Interviewer: The target is photoactive yellow protein, with this sequence: MIVIDACELPDFDAPRLAMAIEALPSEAVDTLPFGAIRLGDDGKVEYYSAAERHLSGSGDHDRIGLDFFSQIAPCMDNADFRGRVERARASGKLDLEFSHVGDFEDRDRELTVRIQSASTGGYWIFMRRD

The starting antibody Fv, numbered sequentially along its heavy chain (HC) and light chain (LC), is: VH: QVQLQESGPGLVKPSETLSLTCTVSGFSVSNKDLHWVRQAPGKGLEWLGVIWNGGILIYNTPFTSRLTISVDTSKNQFSLKLSSVTAADTAVYYCARSIGGALAHWGQGTLVTVSS VL: EIVLTQSPDFQSVTPKEKVTITCRASQSVSSFLHWYQQKPDQSPKLLIKHASTLESGIPSRFSGSGSGTDFTLTINSLEAEDAATYYCQQNKRSPTTFGQGTKLEIK

Folding the sequences together gives this model.
């Protein structure tokens, strides 16, 4: 059992959220009040937090190694999500924030999405339910 | 309640710059997807462009050389400038906000007539 | 760019009838297609998002279906207030585009 001091957990608005998250053990990331997913350069899932599974209502399926846009979130495979990320990656640093609509249990729920470069070469997707 | 309101001159001379402002209440323009769409009299909807969070601008191809979209977060406004206008630019201009690419909130529209 | 072609351009309709409007995309847009209603002298209003999801506050007589290239907006039991022009819109690929519109008038 790992005990994490709540004062040490980053909040969603931290400027370098990806960096702060990478400093945590995965058990602490799994307890965050927002979802966290890390993708590799190839778009495959490297980390999928338990918090995201619970918050999205999608269940406890293992998602590591799946292609995110084709196998997990085809509803985000459009110009406004995937295209936005790809355009930003081409221009350099990846540090985005935008709104998205739809969750597994509530198709009208607005989400705030943040996307930041991962130190390992891919990127993080963070999702806060509003 | 969400409101978007377009404002600006209703008459613009050919070759000049059309300038409009959208004033927003009910949400902050920061980190939102903000669009301009126009409709020539009796015609359909024509998408002009969008500004995404972080200042990324996507303009529809016919307008890439003439269109400027900008955001003023301190006034909770965003703006349109369209340079070198002709009579073909006469239209009702709408500002709008999208969520997930669907245009969920629209202004009332403002008619801009290009005439000498 | 993806061209959206609506059918019909115009239809005169009788209250209480079922009305069907189609939108055909020049290439697949998956389910990234949305429907709008525009009444005379008003701004457009979002009706259906992502092909089939009814926007909050829109009457249940409106429904959407389709995926890929062929999409349908259906109005079950038309009401007089539904006289309007209807547009489809896609956001699968940039630039986002609209169909040319379908005007419904009451007989």

Designer: Every structure and effect here is computed rather than measured, with outcomes resting on how a prediction model rates the interface.

Interviewer: The first round is HC N53S, in CDR-H2. What happens?

Designer: Computed binding goes up. With asparagine here, the antibody cannot be placed reliably on the target. HC Ser53 hydrogen-bonds to the backbone of target Glu97 and rests against target Phe98, so the shorter polar side chain may fit more easily. This variant becomes the parent, the best design so far and the base for further substitutions.

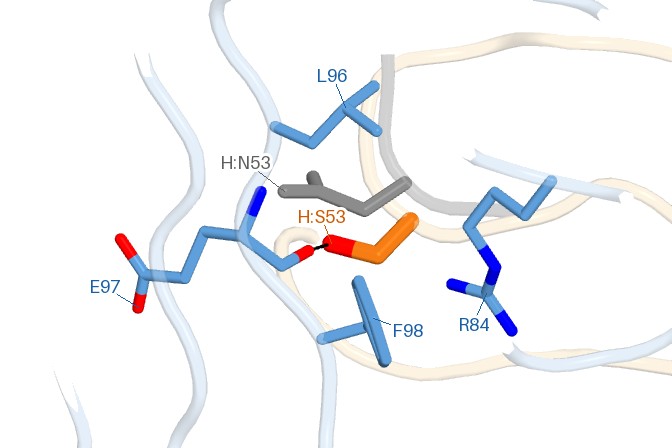
HC N53S, with the old side chain in gray, the new one in orange, and target Arg84, Leu96, Glu97 and Phe98 in blue. Throughout, dashed lines are the polar contacts of just the one model drawn; some don't hold up in repeat predictions, and the text doesn't count them.

Interviewer: What about HC I56V, in the same loop?

Designer: It raises computed binding, and the parent now carries both substitutions. HC Ile56 only grazes target Arg87, Ala88 and Leu96, and valine, one carbon smaller, has no consistent contact at this stage. Elsewhere, LC Lys49 comes to lie against target Asp108. The antibody may settle differently, but the local contacts don't explain the gain.

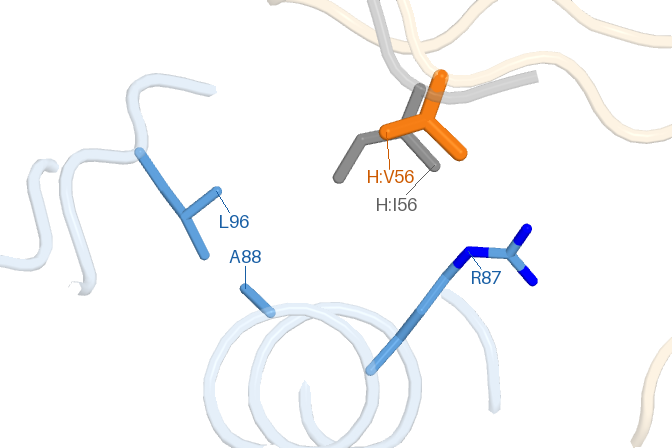
HC I56V beside target Arg87, Ala88 and Leu96.

Interviewer: HC W52Y exchanges one aromatic residue for another in CDR-H2. How does it fare?

Designer: Computed binding goes down, so tryptophan stays. HC Trp52 lies against target Arg84 and Arg87, whereas tyrosine meets Asp80 and Arg84. HC Arg97 also loses its hydrogen bond to target Ser99, and HC Ile99 parts from target Ser99 and His100. The broader tryptophan ring probably offers a better surface for the long arginine side chains.

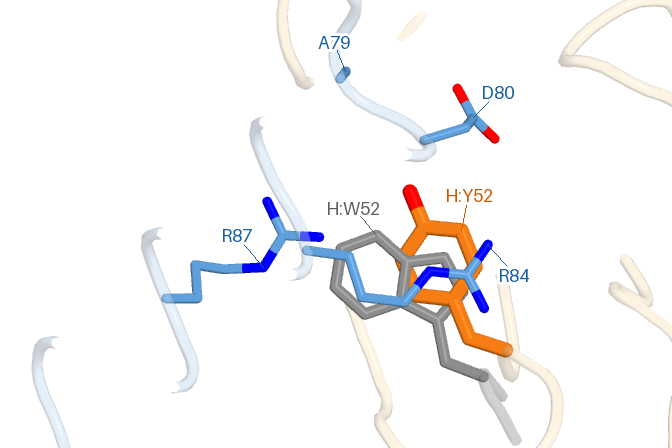
HC W52Y with target Ala79, Asp80, Arg84 and Arg87.

Interviewer: And HC I99H, in CDR-H3?

Designer: That lowers computed binding. HC Ile99 touches target Ser99, His100, Val101 and Glu110, and histidine retains only Val101. HC Arg97 gives up a hydrogen bond to target Ser99 and a salt bridge to target Glu110, both of which HC Lys32 takes over, while LC Lys49 loses contact with target Val101. A branched hydrocarbon seems to suit this patch better than a polar ring, and the parent keeps isoleucine.

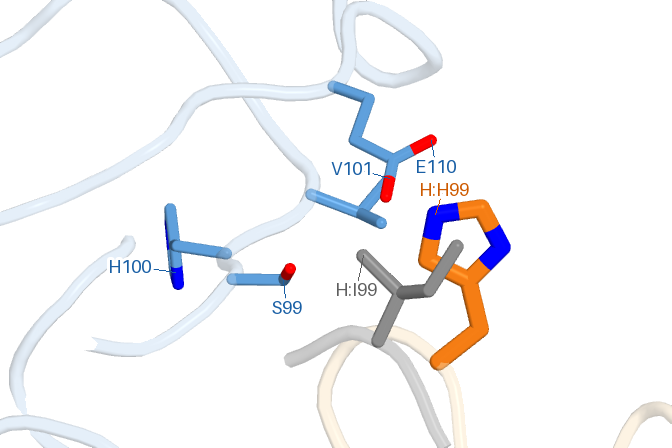
HC I99H among target Ser99, His100, Val101 and Glu110.

Interviewer: Back in CDR-H2, what does HC L57G do?

Designer: Computed binding falls, and leucine is retained. HC Leu57 has no lasting contact with the target, and glycine merely brushes target Arg87. The losses lie elsewhere: HC Ser53 leaves target Phe98, and HC Arg97 and HC Ile99 both let go of target Ser99. Glycine makes a backbone more flexible, so leucine may help by holding the loop in shape.

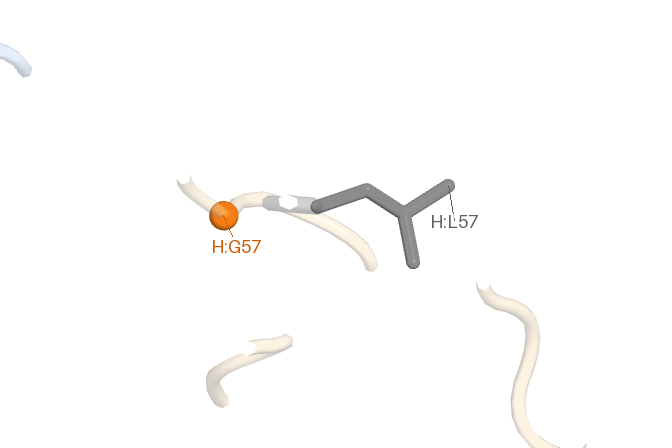
HC L57G, with no target residue near enough to be drawn.

Interviewer: On the light chain, how does LC N91S in CDR-L3 turn out?

Designer: Computed binding goes down sharply. LC Asn91 makes a backbone-to-backbone hydrogen bond with target Ala79 and also hydrogen-bonds to target Asp80. With serine, the predicted complex is too uncertain to read contacts from. Serine can form hydrogen bonds too, but it may be too short to reach the aspartate. Asparagine stays.

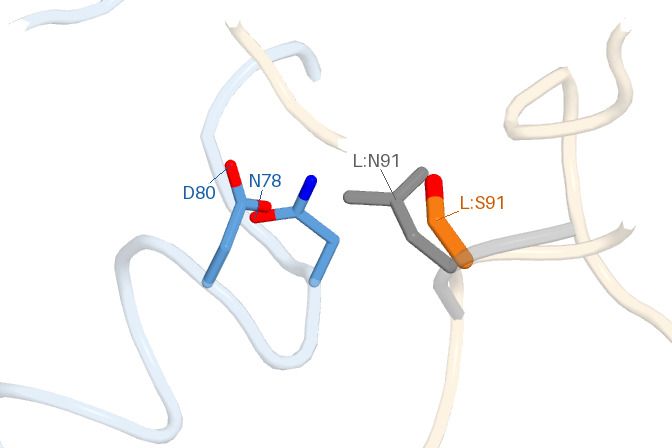
LC N91S near target Asn78 and Asp80.

Interviewer: Suppose LC N91S comes together with LC F32N, in CDR-L1?

Designer: The pair puts computed binding far below the parent's, and neither is kept. In the parent, LC Phe32 rests on target Cys75, Asp77 and Asn78, next to the stretch that LC Asn91 holds. The variant has no dependable placement. Since LC N91S alone already causes a large drop, this round cannot tell us what LC F32N does by itself.

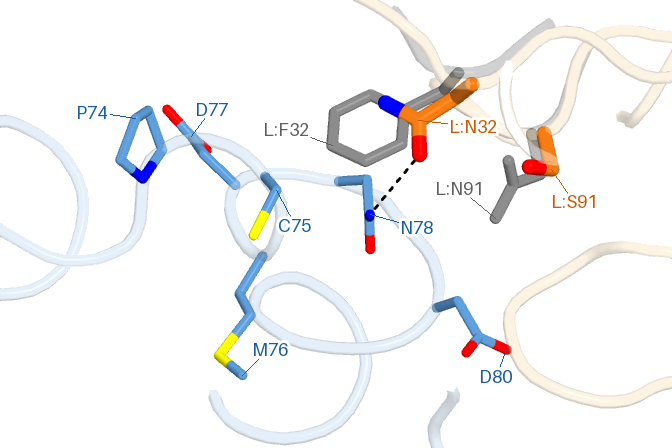
LC F32N and LC N91S with target Pro74 through Asn78, and Asp80.

Interviewer: What about LC F32T on its own?

Designer: Computed binding is essentially unchanged. Of the phenylalanine's partners, threonine keeps only target Asn78, while LC Asn91 gains close contact with target Asp80. Either that compensates, or the ring's extra contacts contribute little. An aromatic residue appears to be optional here, though with no gain to be had, the parent keeps phenylalanine.

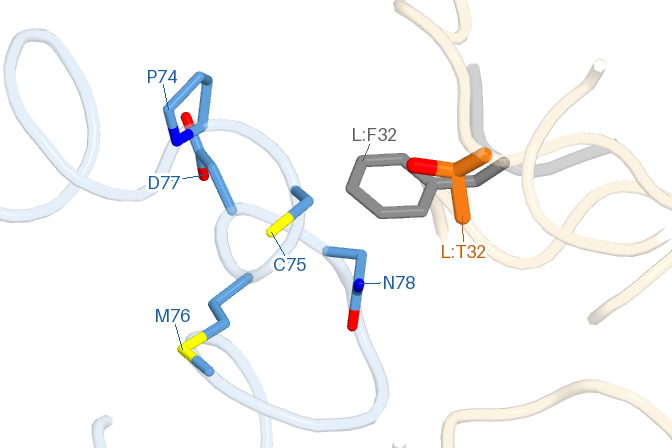
LC F32T alongside target Pro74, Cys75, Met76, Asp77 and Asn78.

Interviewer: The next round is LC K92Y, in CDR-L3. Which way does it go?

Designer: Computed binding goes down, so lysine remains. LC Lys92 forms a salt bridge with target Asp77 and hydrogen-bonds to that residue's backbone. Tyrosine loses both and preserves only the backbone-to-backbone bond with target Ala79, which needs no particular side chain. That suggests the flexible, positively charged side chain matters beside this acidic loop residue.

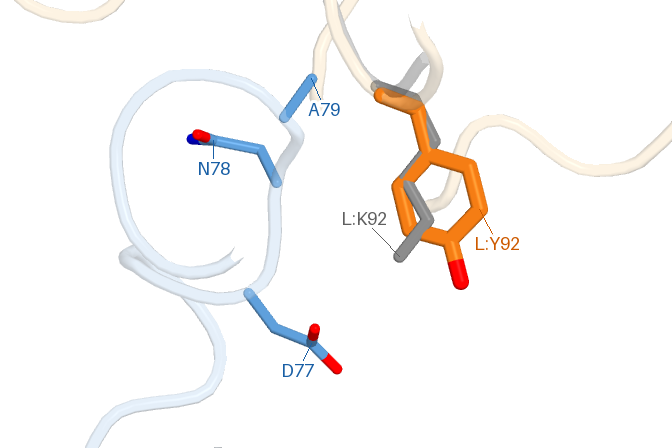
LC K92Y with target Asp77, Asn78 and Ala79.

Interviewer: What comes of combining HC S53T in CDR-H2 with HC G101E in CDR-H3?

Designer: A large fall in computed binding, and both are set aside. In the parent, HC Ser53 sits against target Glu97 and Phe98, and HC Gly101 just reaches target Asp80. The variant's position on the target is uncertain. Glutamate could bring bulk and negative charge up to that aspartate, or threonine's extra methyl could crowd the target strand. The two effects can't be separated here.

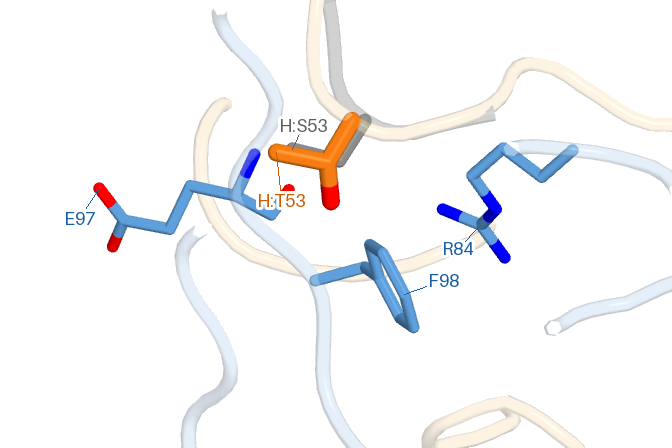
HC S53T, with the variant overlaid on the parent's pose, near target Arg84, Glu97 and Phe98.

Interviewer: How about HC D33L, in CDR-H1?

Designer: Computed binding drops steeply. HC Asp33 forms a salt bridge with target Arg84, although it also lies near the like charge of target Asp80. Leucine removes both the attraction and the possible repulsion, and no trustworthy complex emerges. The salt bridge seems to be worth more than the nearby negative charge costs.

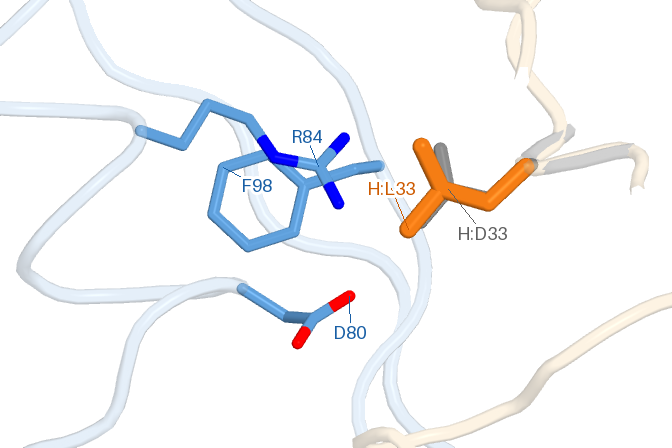
HC D33L, superimposed on the parent's pose, with target Asp80, Arg84 and Phe98.

Interviewer: And HC D33Y at the same position?

Designer: This also sends computed binding far down. Tyrosine offers a hydroxyl, but it is bulky and cannot make the salt bridge to target Arg84, and the placement is again unreliable. Both replacements are larger and uncharged, so charge, size or both may be responsible. The parent holds on to HC Asp33.

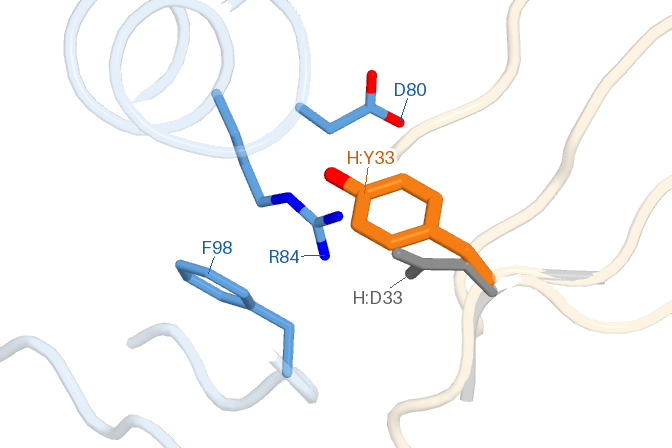
HC D33Y, laid over the parent's pose, with target Asp80, Arg84 and Phe98.

Interviewer: LC F32Y adds a hydroxyl to the ring in CDR-L1. What is the result?

Designer: Computed binding goes down a long way, and phenylalanine stays. Its fit against target Cys75, Asp77 and Asn78 gives way to a complex with no clear arrangement. Threonine is tolerated here and also has a hydroxyl, so polarity alone is an unlikely cause. More plausibly, there is no room for a hydroxyl at the far end of the ring.

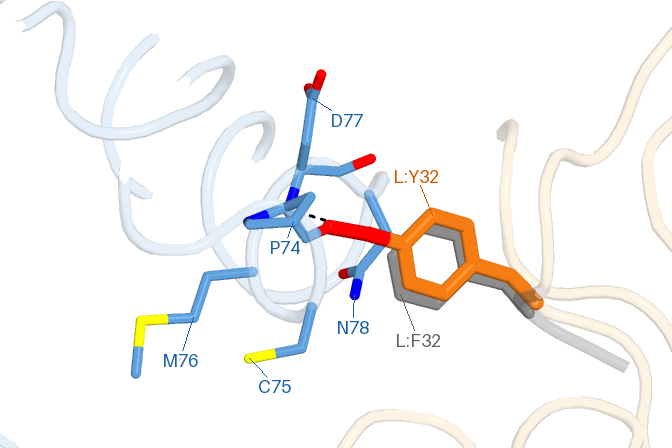
LC F32Y beside the target stretch from Pro74 to Asn78.

Interviewer: Returning to CDR-H2, what does HC W52Q give?

Designer: Lower computed binding than the parent's. Glutamine hydrogen-bonds to target Arg87, and LC Asn91 gains contact with target Asp80, but the tryptophan's packing against target Arg84 and Arg87 is gone. Taken with the tyrosine result, this suggests that a large flat surface is worth more here than a new hydrogen bond. Tryptophan is kept.

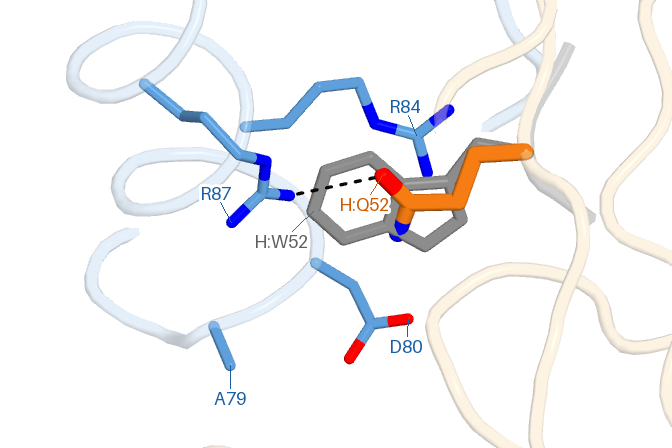
HC W52Q among target Ala79, Asp80, Arg84 and Arg87.

Interviewer: What happens with HC G100K, in CDR-H3?

Designer: Computed binding falls heavily, so glycine remains. HC Gly100 skims target Asn78, Asp80, Ser99 and His100, and with lysine the antibody finds no convincing position. Light contact need not mean spare room: the loop may come this close only because glycine has no side chain.

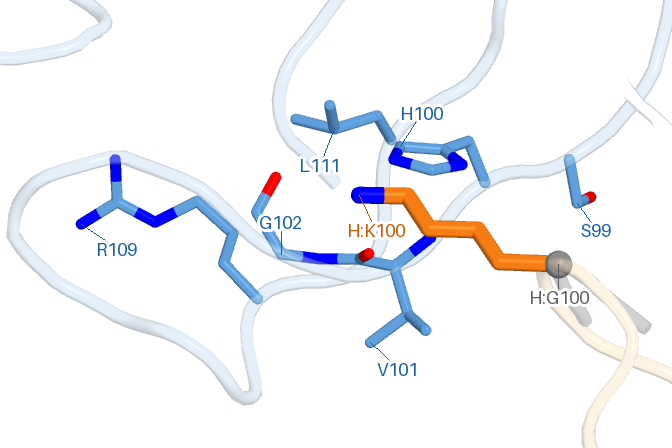
HC G100K, overlaid on the parent's pose, with target Ser99 through Gly102, Arg109 and Leu111.

Interviewer: How does HC I58D in CDR-H2 fare together with LC T96L in CDR-L3?

Designer: Computed binding goes up by a wide margin, and both are carried forward. Neither original residue has a steady contact with the target. Now HC Asp58 lies against target Arg87 and forms a salt bridge with it, while LC Leu96 lightly touches target Ala79.

The surrounding contacts shift as well. HC Trp52 gains target Ala79 and Asp80, HC Ser53 trades target Glu97 and Phe98 for a hydrogen bond from its own backbone to target Arg84, and HC Arg97 loses its bond to target Ser99. The new charge pair is an appealing explanation, but neither substitution appears alone, so the credit belongs to the two together.

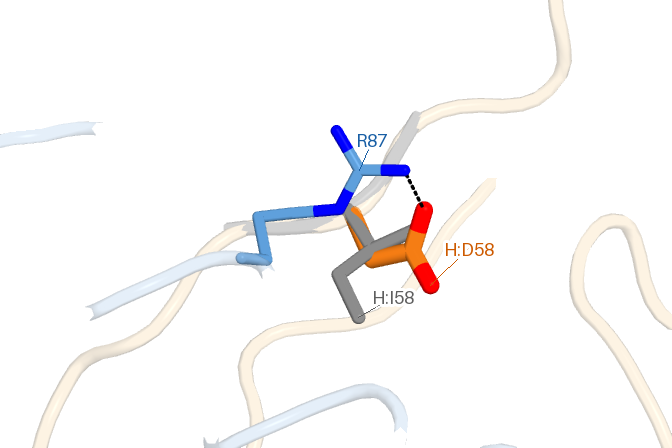
HC I58D beside target Arg87, with the old binder laid onto the new pose.

Interviewer: Which design ranks highest overall?

Designer: The one carrying HC N53S, HC I56V, HC I58D and LC T96L. Its computed binding is far above the starting design's, and its interface is predicted with confidence. Its sequence is: VH: QVQLQESGPGLVKPSETLSLTCTVSGFSVSNKDLHWVRQAPGKGLEWLGVIWSGGVLDYNTPFTSRLTISVDTSKNQFSLKLSSVTAADTAVYYCARSIGGALAHWGQGTLVTVSS VL: EIVLTQSPDFQSVTPKEKVTITCRASQSVSSFLHWYQQKPDQSPKLLIKHASTLESGIPSRFSGSGSGTDFTLTINSLEAEDAATYYCQQNKRSPLTFGQGTKLEIK

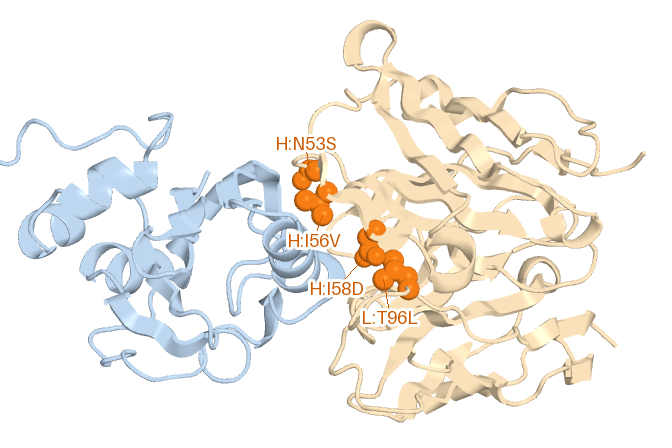
The whole final complex, with the target in pale blue, the binder in pale orange and the side chains that differ from the start as orange spheres.

Interviewer: So what does this target want from a binder?

Designer: Around the target's helical Arg84 and Arg87, the predictions favor acidic partners and a broad aromatic ring. HC Asp33 pairs with the first arginine and HC Asp58 with the second, though the latter is seen only alongside LC Leu96. HC Trp52 covers target Ala79, Asp80 and Arg84. Compact neighbors fit well: in the final complex, HC Ser53 hydrogen-bonds to target Arg84, and HC Val56 now nestles against target Arg84, Arg87 and Leu96.

Along target Asp77 to Asp80, the predictions favor the amide of LC Asn91 and the positive charge of LC Lys92, both with backbone bonds to target Ala79. LC position 32 accepts phenylalanine or threonine. Hydrophobic HC Ile99 meets target Val101, the backbone of HC Gly101 bonds to target Asp80, and LC His50, which is never varied, contacts target Arg107.

They disfavor larger uncharged residues at HC 33, smaller replacements for HC Trp52, histidine at HC 99, lysine at HC 100, serine at LC 91, and tyrosine at LC 32 or LC 92. They also favor leucine over glycine at HC 57, where a side chain seems to support the interface without touching the target.